The target is 7-carboxy-7-deazaguanine synthase from Fervidicola ferrireducens.

Target sequence: MNIRGFQKVSLVDFPGVICTTVFTGGCNFRCGYCHNRELVLNPGNLPKYDKSEILQYLVKCTGKIDGVCITGGEPTLQKDLTPFIKQIKALGLKVKLDTNGTNPEKLEELIALKLLDYVAMDIKAPLHRYYLVAGVRCEAGKIQKSIEILAGSGIEHEFRTTLVPLLTEGDIFEIREMIPKERYVLQQFRVTNTLIDPALQDMAPWPPEMVKKIAAVVNAVVRGA

Starting minibinder: SIEAARRAIVREADLDEDRLLDAVVRYLRANALSAAQLHEFMRLTQRYFDEARGGGPIFRSDQ

Folding the sequences together gives this model.
Amino acid sequence: MNIRGFQKVSLVDFPGVICTTVFTGGCNFRCGYCHNRELVLNPGNLPKYDKSEILQYLVKCTGKIDGVCITGGEPTLQKDLTPFIKQIKALGLKVKLDTNGTNPEKLEELIALKLLDYVAMDIKAPLHRYYLVAGVRCEAGKIQKSIEILAGSGIEHEFRTTLVPLLTEGDIFEIREMIPKERYVLQQFRVTNTLIDPALQDMAPWPPEMVKKIAAVVNAVVRGA
Amino acid sequence: SIEAARRAIVREADLDEDRLLDAVVRYLRANALSAAQLHEFMRLTQRYFDEARGGGPIFRSDQ
């Protein structure tokens, strides 16, 4: 596990669960809106955390922390992700996985082994506009397969779209059609100095009234506003 | 009120992350919150953990 971020306590990263959040280094996307620029582009410049250090903290906090959120970059890039999750589950903890959905095979494996309690999967854009937000080409079939896997899994899950200024209301309607029955979360774009694409720092976020309007129309929850 | 409870938690914990965790756990065990109340309590209380660490999170999970 290339663990480059470790937040001991989070009340917000795992819905309804007091969790520890673990950030893995590296990503196969280059989303311009990503706040985790160093984690994605230069993970070797960040402190590395051993799995044993994380597990030791979780044992110390028995009865106080009830879960772990695994996020980052893209956790499914880590070859030892499955064994790490098994160690967390062995402590009696819940696991939430954040993923961009580019590895449906790993997602299916983890679900089949009953290792996940919650999944948050990003849907960056409509499939034909995915490059605009993801910053790289991706295989649309893998995204679609991951959606299908989660929808049929019986595992608590959500799909998330960040309302970057490059997206339109029509784009959100198209994404909702890809997930007609699923929990959908809209996240407001945040302007920071750590974005992968600094040009986005100069673009205005969606007005709050527009966010409220679109969330109501597509039956989505607004988070991070 | 929930707001008064949050301020009491922060005052007692003196911006120590371990004490904040203990106080939050005690409060949640002692009070039956609805799902909406729990979500709101946790969201609004997160900033005290951020402050105890010397600022907001370096990385964010909502990518």

None of these binders was made or assayed, so every structure and binding effect here is a prediction.

The first design paired F59W with D62N in the binder's C-terminal loop, and predicted binding was about unchanged. Like the phenylalanine, W59 lay against the target's G5, F23, N36, L39 and L46, suggesting room for a larger ring. It traded a backbone hydrogen bond to target Q7 for a bond to N36. N62 lost the aspartate's backbone hydrogen bond to target Q187. The starting sequence remained the incumbent.

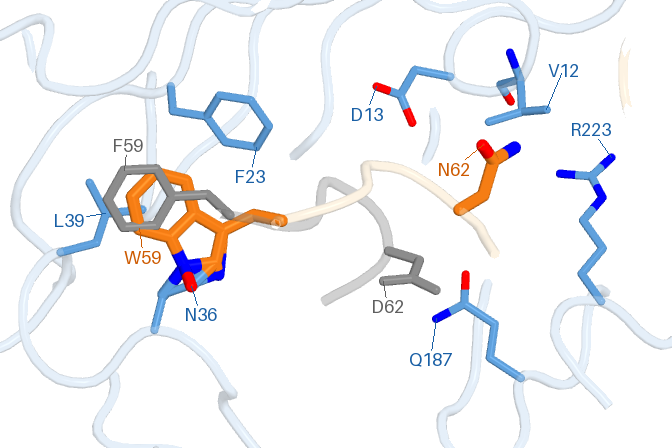
F59W and D62N near target F23, N36, L39 and Q187, with old side chains in gray, new ones in orange and target residues in blue. Each close-up shows one of several predicted models, with close polar atoms joined by dashes; the text counts only contacts that most of the models share.

Q46D with D62Q also scored level with the incumbent. In helix 3, D46 preserved the glutamine's hydrogen bond to the backbone of target L11 and rested against L11 as well as V12, so the shorter side chain could apparently do the same job. Q62 only grazed the target.

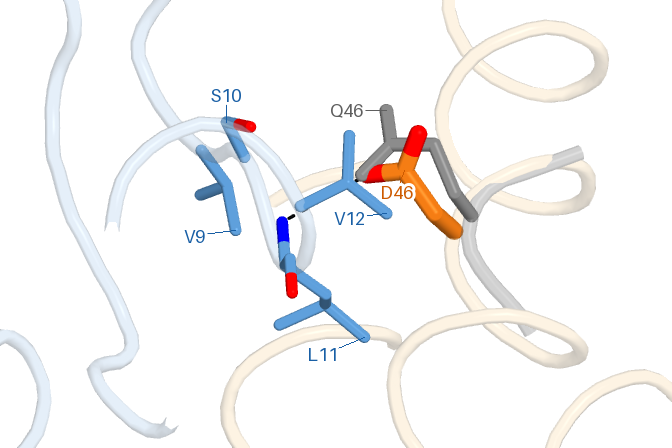
Q46D beside target V9, S10, L11 and V12.

Combining Q46D with F59Y made no real difference to the score. D46 behaved as before, but Y59 left the hydrophobic patch around target F23, L39 and L46 for H35 and T194. The contacts do not explain why that move cost so little.

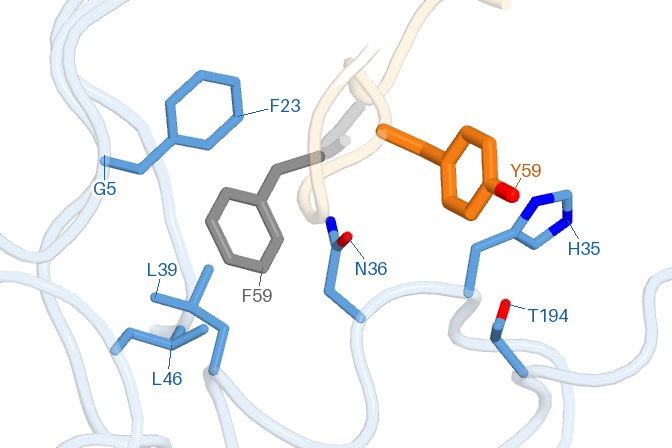
F59Y with target F23, H35, N36, L39, L46 and T194.

F59Y with Q63N was likewise predicted to bind about as well as the incumbent. This time the tyrosine kept the phenylalanine's contacts, so its earlier move was probably not forced by the hydroxyl. At the binder's C-terminus, N63 lost the glutamine's hydrogen bonds to target Y33, H35 and K124, which hints that they were dispensable.

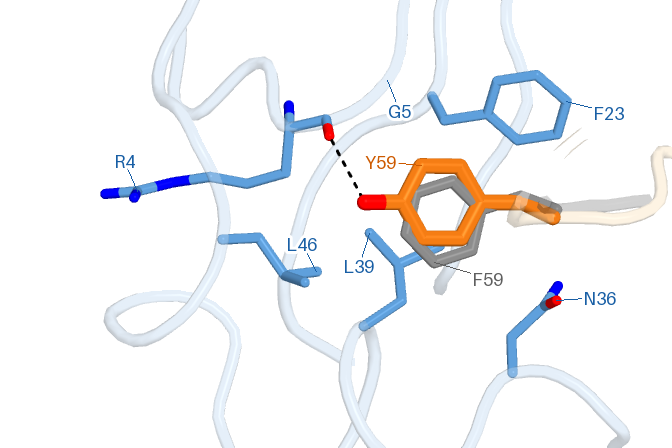
F59Y among target G5, F23, N36, L39 and L46.

D22N, in helix 2, left the score essentially where it was. The salt bridge to target K64 became a hydrogen bond, so a neutral polar partner seemed sufficient for that lysine.

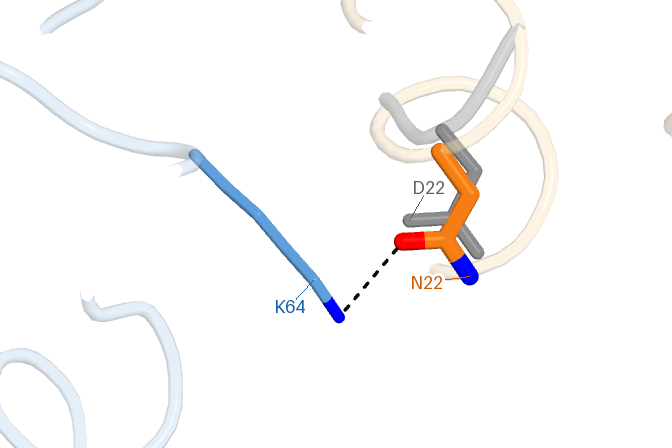
D22N next to target K64.

The loop mutations F59L and R60Q together brought no appreciable change in predicted binding. L59 still covered target F23, N36, L39 and L46, though it no longer reached G5. Q60 replaced a like-charge encounter with target R190 with a hydrogen bond. That looks favorable, but the binder's S61 also lost contacts with target D13, T71 and R160, and the effects may have canceled.

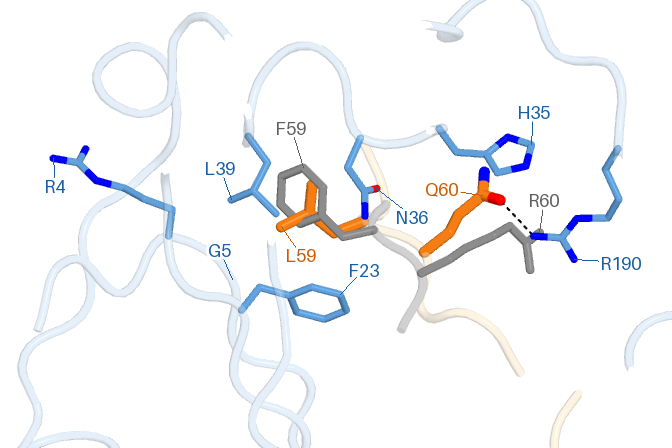
F59L and R60Q with target F23, H35, N36, L39 and R190.

E17N, in helix 2, was neither superior nor inferior by the score. The glutamate had leaned on target V9, whereas the asparagine touched K8 and hydrogen-bonded to Y57. Meanwhile, the binder's M42 lost contact with target G16 and V17. None of the mutations so far was carried forward.

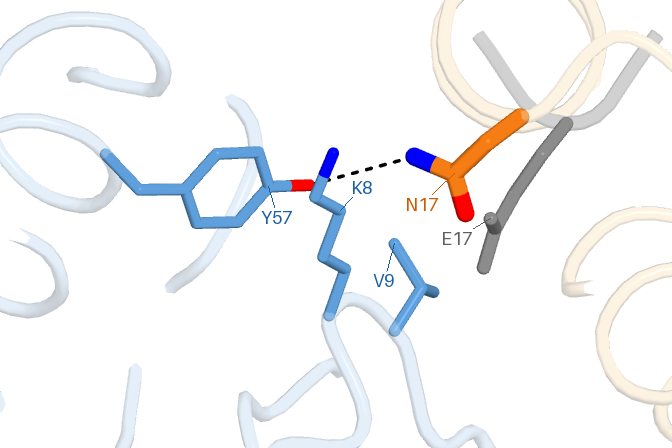
E17N near target K8, V9 and Y57.

A design with M42Q and Q63F was predicted to bind far more weakly, and was dropped. M42, in helix 3, had covered a nonpolar patch formed by target L11, G16, V17 and I18, of which Q42 retained only L11. F63 lay against target Y33 but lost the glutamine's hydrogen bonds. A polar amide on a greasy surface is a plausible cause, especially as losing those bonds had been tolerated with Q63N, but the two mutations were not separated.

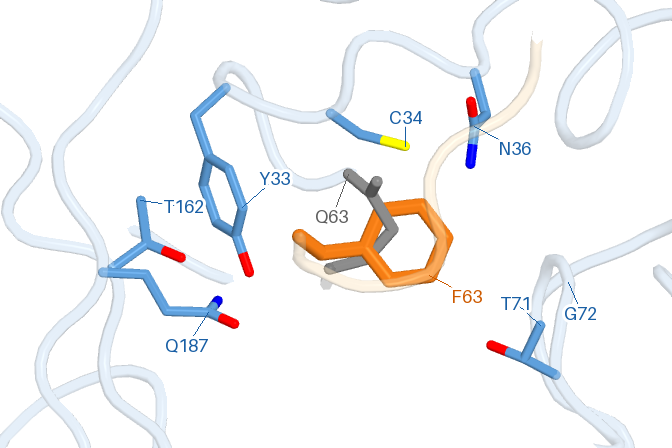
Q63F with target Y33, C34, N36 and Q187.

M42L on its own was superior by the score and became the incumbent. Leucine touched target L11 and G16, a smaller footprint than methionine's. Elsewhere, the binder's D18 gained a salt bridge to target K8 and a hydrogen bond to Y57, and the binder's L21 reached target C61, while its F49 and R53 lost their hold around target V9. Perhaps the branched, less flexible side chain seated the helices better while keeping the patch nonpolar.

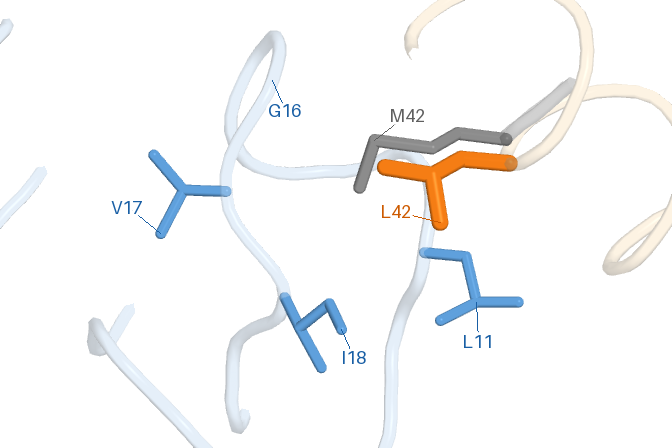
M42L against target L11, G16, V17 and I18.

I58K, in the loop of this new incumbent, was predicted to bind more weakly and was not kept. The isoleucine had only brushed target N36, and the lysine brushed N36 and L46, so the local contacts explain little. The binder's D18 and L21 lost their recently gained contacts, although its F49 returned to target V9 and L11.

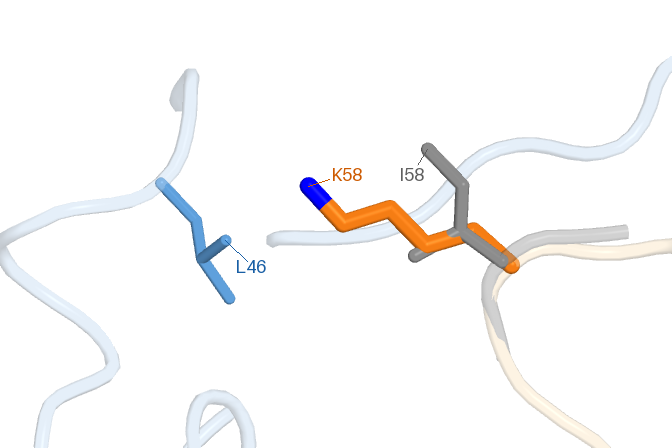
I58K near target L46.

With L28K in helix 2, the design tied with the incumbent. A leucine that scarcely reached target I18 became a lysine forming a salt bridge with target D66. The binder's D18 again lost its bonds to target K8 and Y57. The new ion pair may have compensated, or those bonds may simply have mattered little.

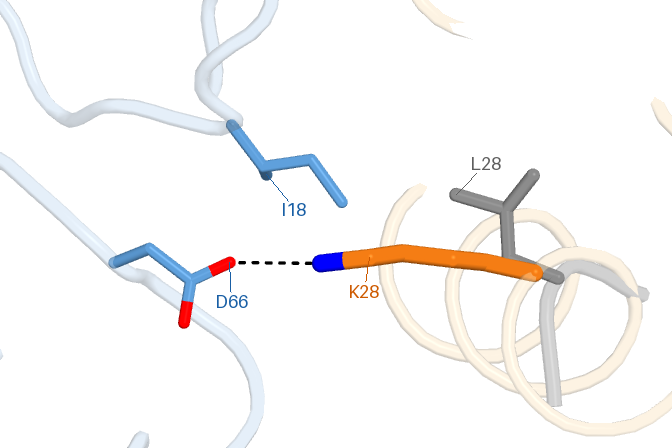
L28K with target I18 and D66.

L28K together with D62Y scored about the same as the incumbent too, and neither was adopted at this point. K28 again paired with target D66. In the loop, where the incumbent's D62 made only glancing contacts, the tyrosine lay against target R160, Q187 and R223 and hydrogen-bonded to R223. These additional contacts yielded no net gain.

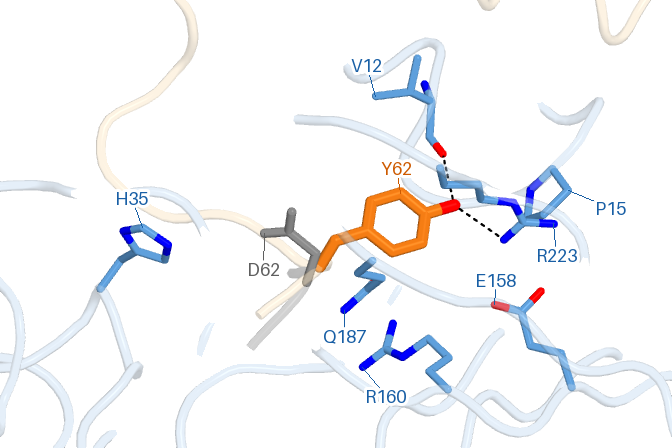
D62Y with target E158, R160, Q187 and R223.

Predicted binding held steady for R43N with Q63Y, leaving the incumbent in place. N43, in helix 3, settled against target V12, which the arginine had hardly reached. Y63 exchanged hydrogen bonds to target Y33, G72 and G73 for contact with Y33 and C34 and a backbone hydrogen bond to Q187. An aromatic residue was thus tolerable here, which casts further suspicion on M42Q in the earlier pair.

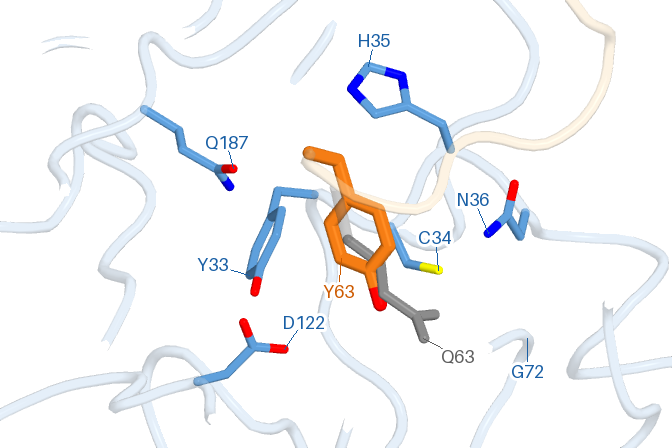
Q63Y among target Y33, C34, G72 and Q187.

L42A proved inferior by the score, so the leucine stayed. Alanine touched target L11 but no longer G16, and the binder's D18 and L21 lost their contacts with target K8, Y57 and C61. Nonpolar character alone was apparently insufficient, with a methyl group probably too small to fill the site.

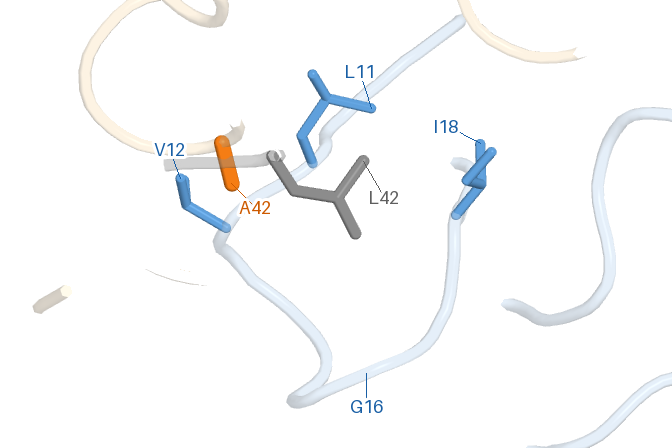
L42A beside target L11, V12, G16 and I18.

G56P with D62Y was predicted to bind more tightly, and both mutations entered the incumbent. Neither glycine nor proline at loop position 56 made lasting contact with the target. Y62, replacing the loosely held aspartate, nestled against target D13, K96, E158, R160 and R223 and hydrogen-bonded to E158 and R223. Its ring could lie along those long side chains while its hydroxyl bonded to their charged ends. The binder's S61 also switched its hydrogen bonding from target D13 to K96 and D98. Proline may have stiffened the loop in a useful shape, since D62Y had brought no gain alongside L28K, but neither mutation was tried alone.

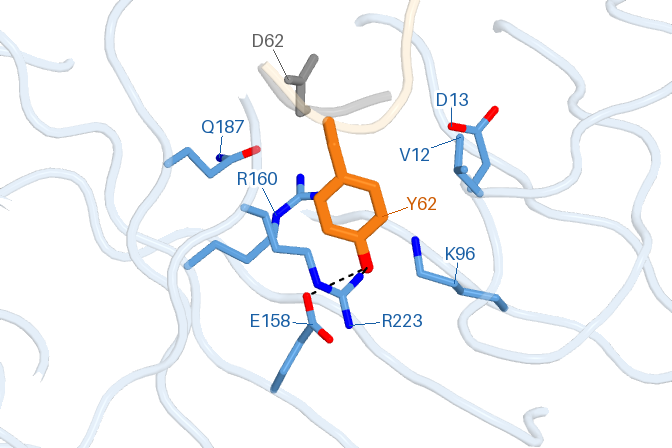
D62Y with target D13, K96, E158, R160 and R223.

That design, carrying M42L, G56P and D62Y, was the best overall. It was far superior to the start by the score, with a confidently predicted interface.

Final sequence: SIEAARRAIVREADLDEDRLLDAVVRYLRANALSAAQLHEFLRLTQRYFDEARGGPPIFRSYQ

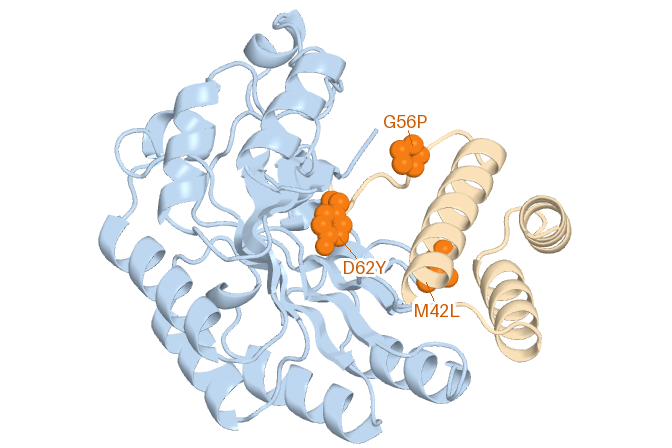
The final complex, with the target in pale blue, the binder in pale orange and side chains that differ from the start as orange spheres.

For this target, the predictions favor nonpolar helix faces around its V9, L11 and I18, supplied by binder L21, V24, L42 and T45. Position 42 gave the clearest preference: leucine outscored both methionine and alanine, and glutamine there is suspect. Polar side chains suit the neighboring contacts, with binder D18 meeting target K8 and Y57, aspartate or asparagine at 22 meeting target K64, and glutamine or aspartate at 46 bonding to the backbone of target L11.

In the binder's loop, the predictions favor Y62 in the charged pocket around target E158, R160 and R223, combined with P56 and with S61 hydrogen-bonding alongside. Position 59 appeared to accept various large hydrophobic or aromatic residues against target F23, L39 and L46, and position 63 also seemed permissive. The choices to avoid are a tiny or probably a polar residue at 42, lysine at 58, and counting on an extra salt bridge or hydrogen bond alone to improve predicted binding.